# Nanobody side chains at the surface of an XkdX family protein

Target, an XkdX family protein: MTWIDLVRKYFPDANDKQCDFILWEKTAFPLVPAETVEKQLQEYQVMMFADRRSNRINKEAADE

Starting nanobody, numbered sequentially along the chain: QVQLQESGGGLVQPGGSLRLSCAASGSVSGIKYEGWYRQPPGKQREWVATISSSGSTLYADSVKGRFAISRDNAKNTVYLQMNDLKPEDTAVYYCNADRNREVSWGQGTQVTVSS

Predicted structure:
Amino acid sequence: MTWIDLVRKYFPDANDKQCDFILWEKTAFPLVPAETVEKQLQEYQVMMFADRRSNRINKEAADE
Amino acid sequence: QVQLQESGGGLVQPGGSLRLSCAASGSVSGIKYEGWYRQPPGKQREWVATISSSGSTLYADSVKGRFAISRDNAKNTVYLQMNDLKPEDTAVYYCNADRNREVSWGQGTQVTVSS
Repeated sequence: MTWIDLVRKYFPDANDKQCDFILWEKTAFPLVPAETVEKQLQEYQVMMFADRRSNRINKEAADE
Repeated sequence: QVQLQESGGGLVQPGGSLRLSCAASGSVSGIKYEGWYRQPPGKQREWVATISSSGSTLYADSVKGRFAISRDNAKNTVYLQMNDLKPEDTAVYYCNADRNREVSWGQGTQVTVSS
């Protein structure tokens, strides 16, 4: 499994540039092992889903 | 380039403590992460701890609660406080740093935990 494959496990629609950004900017890659990077990706995925839900709710309220 | 120099290793009895230092020099601006790996005798290098530029810390499970990583920005130095040392902590300890997506490694310092 490549590092890009690991990112796409949690962000399947990310292109290569987006995967690279997530690795270098949102994890401690490459200074930590793959399992630690994966935990950070899981945490980032949860945060991103929370943001998307919050942004959807705010957008729906603003449309009223 | 970042140059890294470890110090503070030595011989210590089980239950003892040591503090390792990793002094960074050269192009130190832009370091995003710094950390420690160790290589026990006859084994592959293994991760110990990492600290971010914002001060967030990460630890391997085997050292949580016993080791503490910290940084003194004025001295460009990262420390590893090692408490309650055990024989399995015996290793050469290496510091590393990630700057501009380039990883630098120190030359290592020996820690030996033995009665």

Every structure here is modeled, and every verdict on binding is a prediction drawn from those models, not a measurement.

## The CDR1 and CDR3 loops

What happens when the binder's CDR3 is mutated from glutamate 102 to arginine?

Prediction: The design scores level with the starting sequence, which remains the template, the best design so far and the base for the next mutation. Neither side chain keeps a steady contact with the target, which probably explains why reversing the charge matters so little.

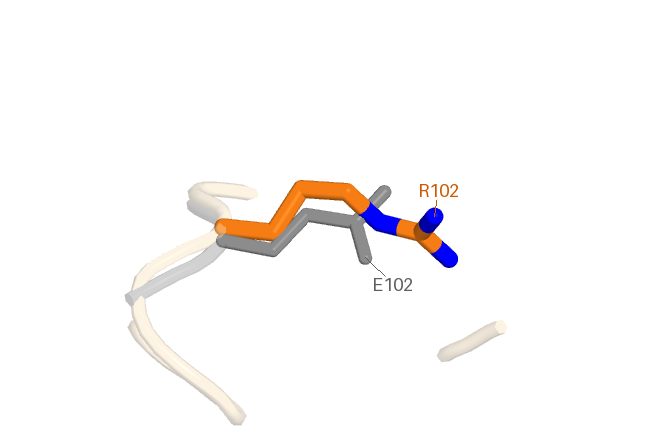
Glutamate 102 to arginine, with the old side chain gray and the new one orange; target residues, blue in these close-ups, are too distant to appear here. In every panel, a dashed line is a polar contact in that particular model; the text goes by what most predictions agree on, which may be fewer bonds.

How does the binder fare with both lysine 32 to phenylalanine in CDR1 and aspartate 98 to leucine in CDR3?

Prediction: It comes out ahead and becomes the template. Lys32 forms a salt bridge with target Glu25 and hydrogen bonds to the backbone of target Trp24 and Glu25, whereas Phe32 simply rests against Glu25. Leu98 keeps the contact that Asp98 makes with target Leu31 and adds target Pro30. A hydrocarbon plausibly suits these nonpolar neighbors better than a carboxylate, which is costly to shield from water, but neither mutation can be credited separately.

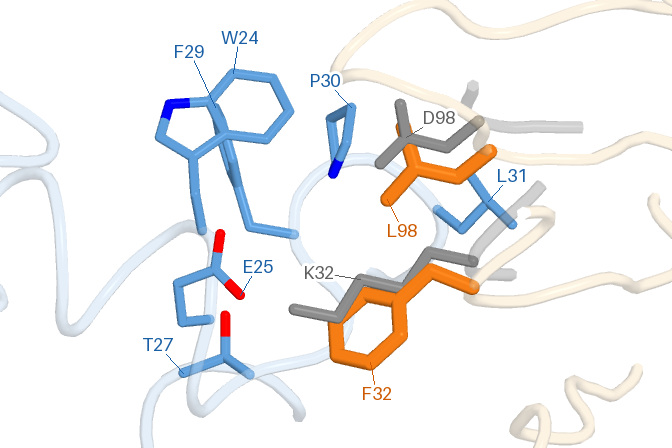
Aspartate 98 to leucine and lysine 32 to phenylalanine, with target Trp24, Glu25, Pro30 and Leu31.

What follows from pairing glycine 35 to valine in CDR1 with leucine 58 to isoleucine in CDR2?

Prediction: The pair scores far below the template. Beforehand, binder Gly35 has no steady target contact and Leu58 only grazes target Ala28, Val32, Thr36 and Gln40. The variant cannot be placed reliably on the target. Valine may crowd a space that glycine leaves free, though the two mutations cannot be told apart.

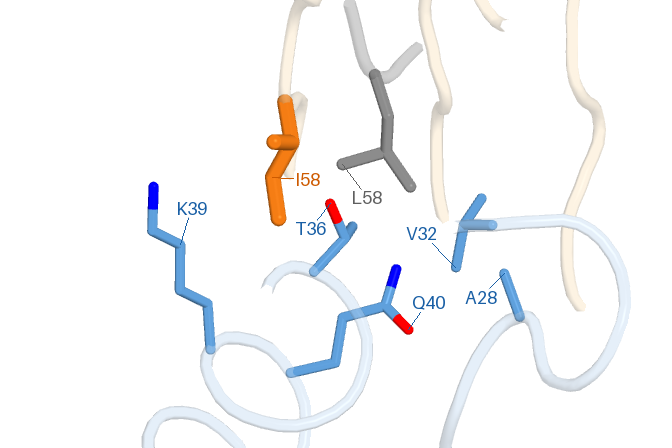
Leucine 58 to isoleucine, with target Ala28, Val32, Thr36, Lys39 and Gln40.

How does leucine 58 to methionine compare as a single mutation?

Prediction: The calculation finds little to choose between them, so the template keeps Leu58. Methionine lies against target Ala28, replacing leucine's scattered light touches. A long nonpolar side chain of either shape seems acceptable here.

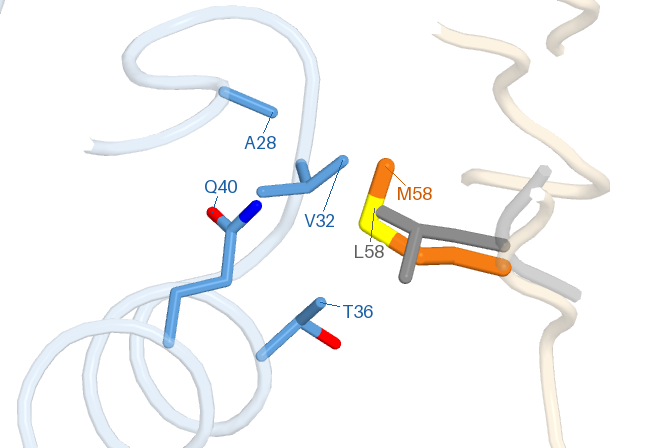
Leucine 58 to methionine, with target Ala28, Val32, Thr36 and Gln40.

What is the effect of phenylalanine 32 to glutamine in CDR1 together with valine 103 to arginine in CDR3?

Prediction: This is a much poorer predicted binder. In the template, Phe32 meets target Glu25 and Val103 sits against target Pro30 and Leu31; the variant yields no trustworthy arrangement. A long, charged arginine could be a poor match for that nonpolar patch, but the glutamine may contribute too.

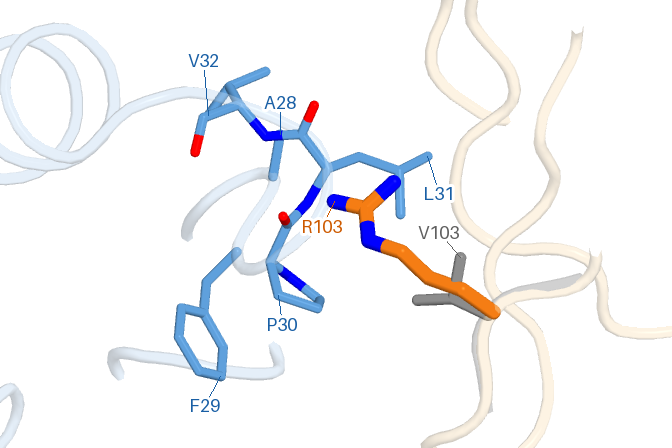
Valine 103 to arginine, overlaid on the template's pose, with target Ala28 through Val32.

Where does arginine 101 to tyrosine, in CDR3, leave the design?

Prediction: It falls far behind the template. Binder Arg101 forms a salt bridge with target Asp20 while lying against target Trp24. Tyrosine could in principle meet the tryptophan, but it offers the aspartate no positive charge. That is a likely cause, although the variant's placement is too uncertain to inspect.

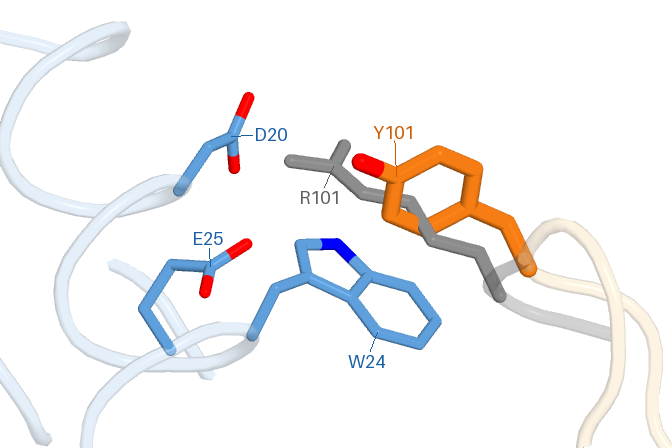
Arginine 101 to tyrosine, with target Asp20, Trp24 and Glu25.

What about valine 103 to phenylalanine, in the same loop?

Prediction: The calculation strongly disfavors it. Binder Val103 fits against target Pro30 and Leu31, and with phenylalanine no dependable complex emerges. Both side chains are nonpolar, so bulk is the likelier problem, a reading that also fits the earlier design with arginine here.

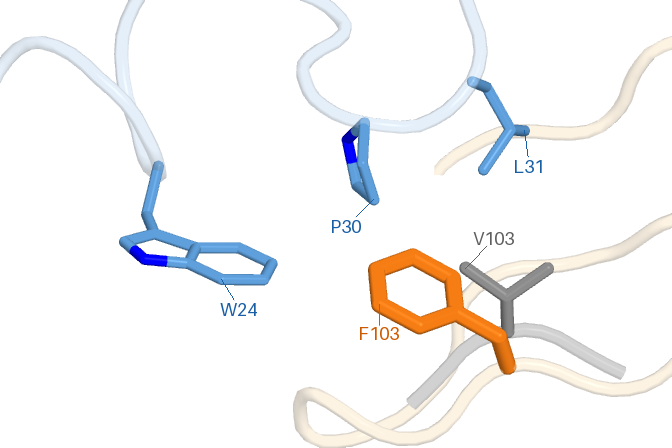
Valine 103 to phenylalanine, overlaid on the template's pose, with target Trp24, Pro30 and Leu31.

How does the design respond to glutamate 34 to glutamine in CDR1?

Prediction: It scores about the same, and the template retains Glu34. Both side chains only brush target Leu31, so the negative charge appears to do little for or against the interface.

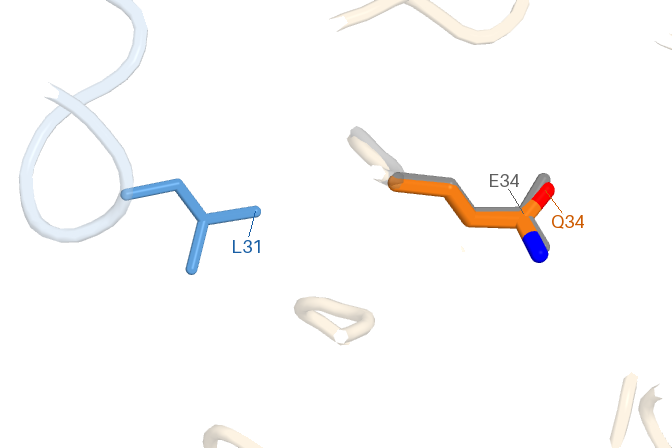
Glutamate 34 to glutamine, with target Leu31.

What does leucine 98 to phenylalanine do in CDR3?

Prediction: The result is far inferior by the score. Binder Leu98 nestles against target Pro30 and Leu31, while the variant finds no convincing position. A broad, rigid ring may not fit where the smaller leucine does.

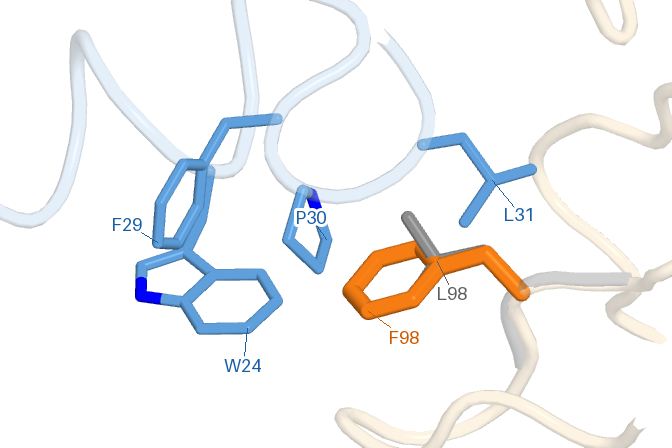
Leucine 98 to phenylalanine, overlaid on the template's pose, with target Trp24, Phe29, Pro30 and Leu31.

## Around target Ala28

What comes of leucine 58 to threonine in CDR2?

Prediction: The design scores below the template. Binder Thr58 still skims target Thr36 and Gln40 but loses leucine's light contacts with target Ala28 and Val32. The shorter, more polar side chain apparently covers this nonpolar edge less well.

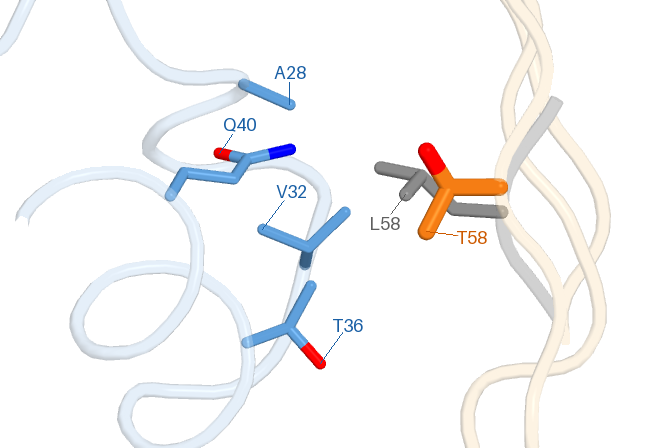
Leucine 58 to threonine, with target Ala28, Val32, Thr36 and Gln40.

And what of leucine 58 to serine?

Prediction: Serine also comes out behind. Its complex is too uncertain to show what replaces leucine's glancing contacts. Taken with methionine and threonine, it suggests that binder position 58 benefits from length and nonpolar character, even at the margin of the interface.

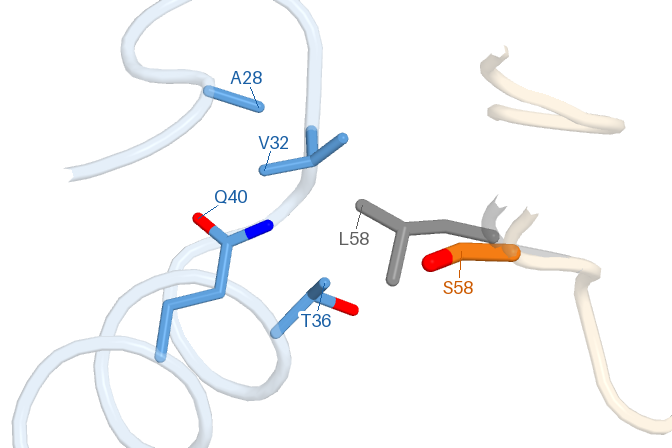
Leucine 58 to serine, with target Ala28, Val32, Thr36 and Gln40.

How does tyrosine 33 to histidine, in CDR1, affect the design?

Prediction: It gives a better predicted binder, which becomes the template. In the preceding template, Tyr33 leans on target Thr27 and Ala28, without the hydrogen bond to the Thr27 backbone seen in the starting model. His33 makes that bond, keeps the Ala28 contact and reaches target Leu31, which binder Thr50 now meets as well. The smaller ring may let this part of the binder settle closer to the target loop.

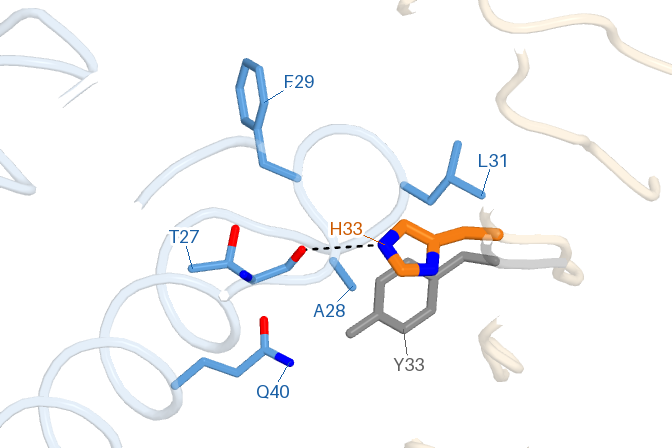
Tyrosine 33 to histidine, with target Thr27, Ala28, Phe29, Leu31 and Gln40.

## Across the three CDRs

What happens with leucine 58 to glutamine in CDR2 plus arginine 101 to phenylalanine in CDR3?

Prediction: The design lands far below the template. No reliable pose is available, but phenylalanine cannot reproduce the salt bridge from binder Arg101 to target Asp20, and glutamine puts a polar group where Leu58 skims target Ala28 and Val32. Either mutation could hurt.

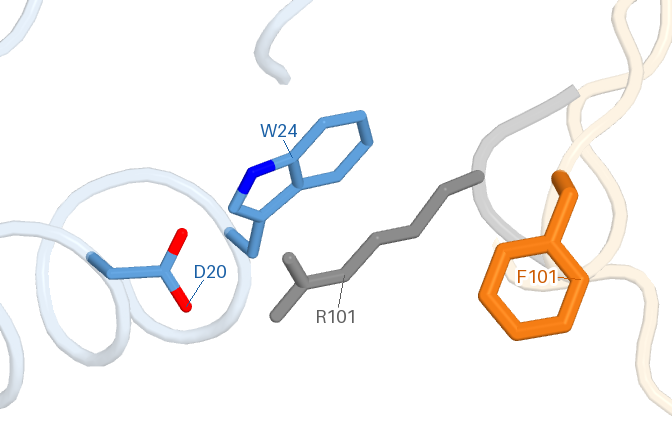
Arginine 101 to phenylalanine, overlaid on the template's pose, with target Asp20 and Trp24.

How does glutamate 34 to arginine in CDR1 work alongside arginine 101 to lysine in CDR3?

Prediction: The combination is heavily disfavored by the calculation, and its placement is unresolved. Lysine keeps a positive charge for target Asp20 but lacks the flat guanidinium group that can help arginine lie against target Trp24. Binder position 34, which only brushes target Leu31 in the template, changes size and charge at the same time, so lysine alone cannot be blamed.

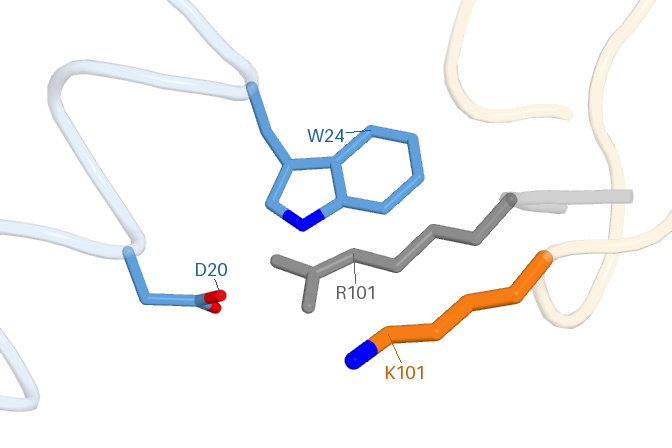
Arginine 101 to lysine, with target Asp20 and Trp24.

What is the outcome of serine 52 to valine in CDR2?

Prediction: The design is superior by the score and takes over as the template. Binder Ser52 has no lasting target contact, whereas Val52 just reaches target Ala28. A small nonpolar group suits alanine's methyl, though so light a touch may not explain the whole gain.

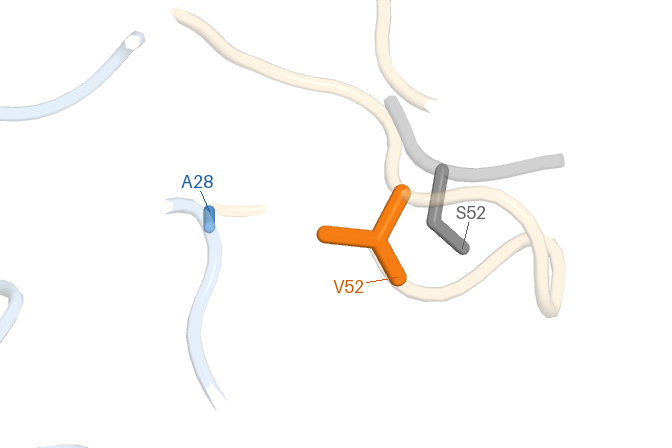
Serine 52 to valine, with target Ala28.

## CDR3 beside target Trp24

How does leucine 98 to methionine compare with the template?

Prediction: It comes out far behind. In this template Leu98 contacts target Trp24, Pro30 and Leu31, and Met98 meets the same residues, so the contacts do not explain the loss. Leucine's branched shape may fit more snugly than the flexible methionine chain.

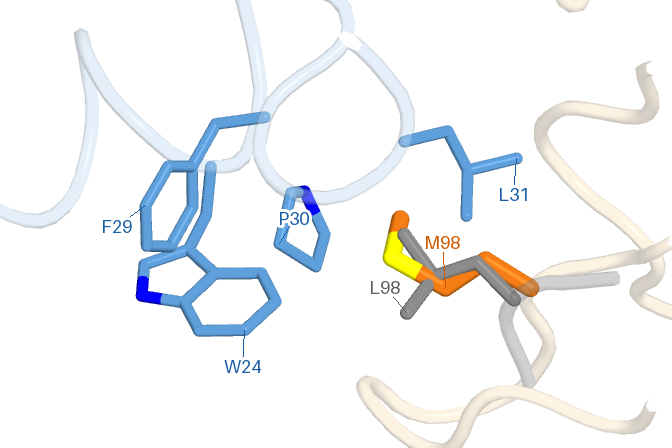
Leucine 98 to methionine, with target Trp24, Phe29, Pro30 and Leu31.

What does leucine 98 to phenylalanine do now that the binder carries His33 and Val52?

Prediction: Once more it is a much poorer predicted binder. Phe98 keeps leucine's partners and adds target Phe29, while binder Phe32 gains target Trp24 and binder Val52 presses more closely on target Ala28. However, binder His33 shifts its hydrogen bond from the backbone of target Thr27 to that of Phe29, and binder Arg101 loses its salt bridge with target Asp20. The ring seems to gain packing at the expense of more valuable polar interactions.

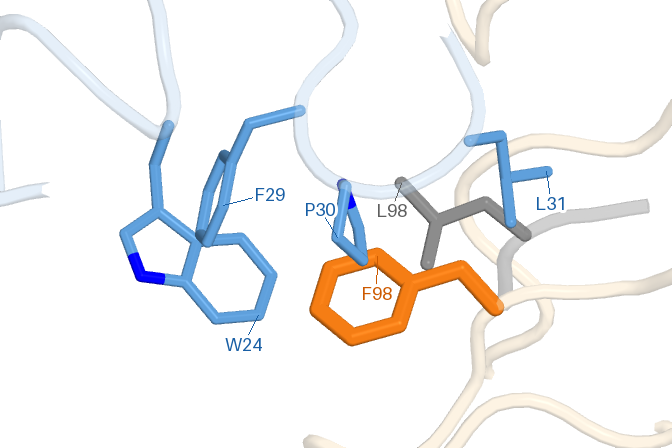
Leucine 98 to phenylalanine, with target Trp24, Phe29, Pro30 and Leu31.

What results from arginine 101 to leucine?

Prediction: The design is far inferior by the score. Leucine is shorter than arginine and has no charge to pair with target Asp20. The model is too uncertain to say whether any contact with target Trp24 survives.

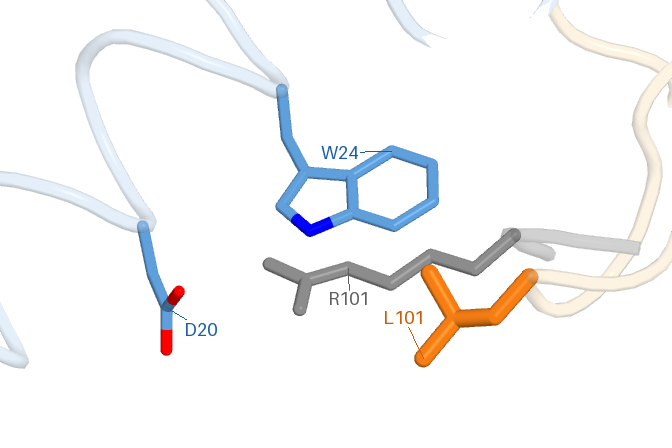
Arginine 101 to leucine, with target Asp20 and Trp24.

How does arginine 101 to phenylalanine fare on its own?

Prediction: It scores far below the template. Binder Phe101 still lies against target Trp24, but the salt bridge to target Asp20 is gone. Together with the tyrosine and leucine designs, this suggests that nonpolar contact alone cannot replace what arginine provides.

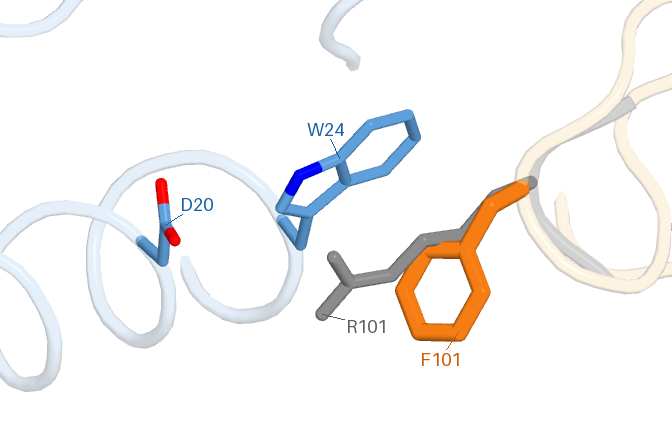
Arginine 101 to phenylalanine, with target Asp20 and Trp24.

## The whole interface

The best design carries lysine 32 to phenylalanine, tyrosine 33 to histidine, serine 52 to valine and aspartate 98 to leucine. It is a far better predicted binder than the starting nanobody, and its interface is modeled with moderate confidence.

Final sequence: QVQLQESGGGLVQPGGSLRLSCAASGSVSGIFHEGWYRQPPGKQREWVATIVSSGSTLYADSVKGRFAISRDNAKNTVYLQMNDLKPEDTAVYYCNALRNREVSWGQGTQVTVSS

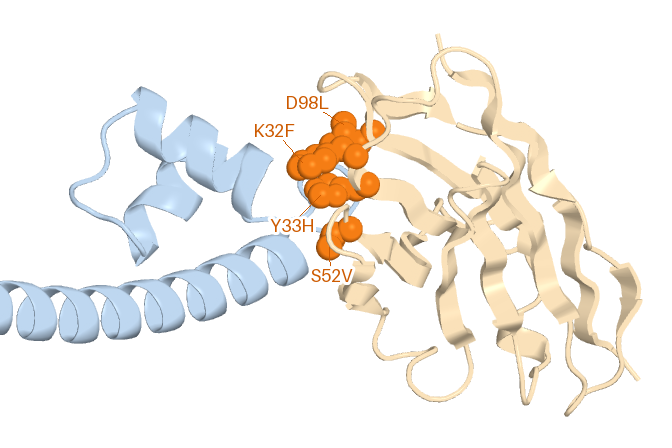
The final complex, with the target pale blue, the binder pale orange and the side chains that differ from the start as orange spheres.

The predictions favor a binder that surrounds the target loop from Thr27 to Pro33, especially Leu31, with closely fitting side chains. Binder His33, Tyr37, Thr50, Asn96, Leu98 and Val103 all meet that leucine. His33 and Tyr37 also hydrogen bond to the target backbone at Thr27 and Leu31 respectively, and the binder's framework Trp47 covers target Val32, Pro33 and Thr36. Binder positions 37, 47, 50 and 96 are never varied, so their roles rest on modeled contacts alone.

In CDR3, the calculation prefers arginine at 101 to engage both target Asp20 and Trp24, leucine at 98 and a compact valine at 103. Elsewhere on the binder it favors histidine at 33, valine at 52 and leucine or methionine at 58. Phe32 is supported only in combination with Leu98, while glutamine at 34 and arginine at 102 make little difference.

The changes to avoid, by these predictions, are uncharged replacements for binder Arg101, phenylalanine at 98 or 103, methionine at 98 and short polar side chains at 58. Extra packing is not favored when it comes with the loss of the salt bridge to target Asp20.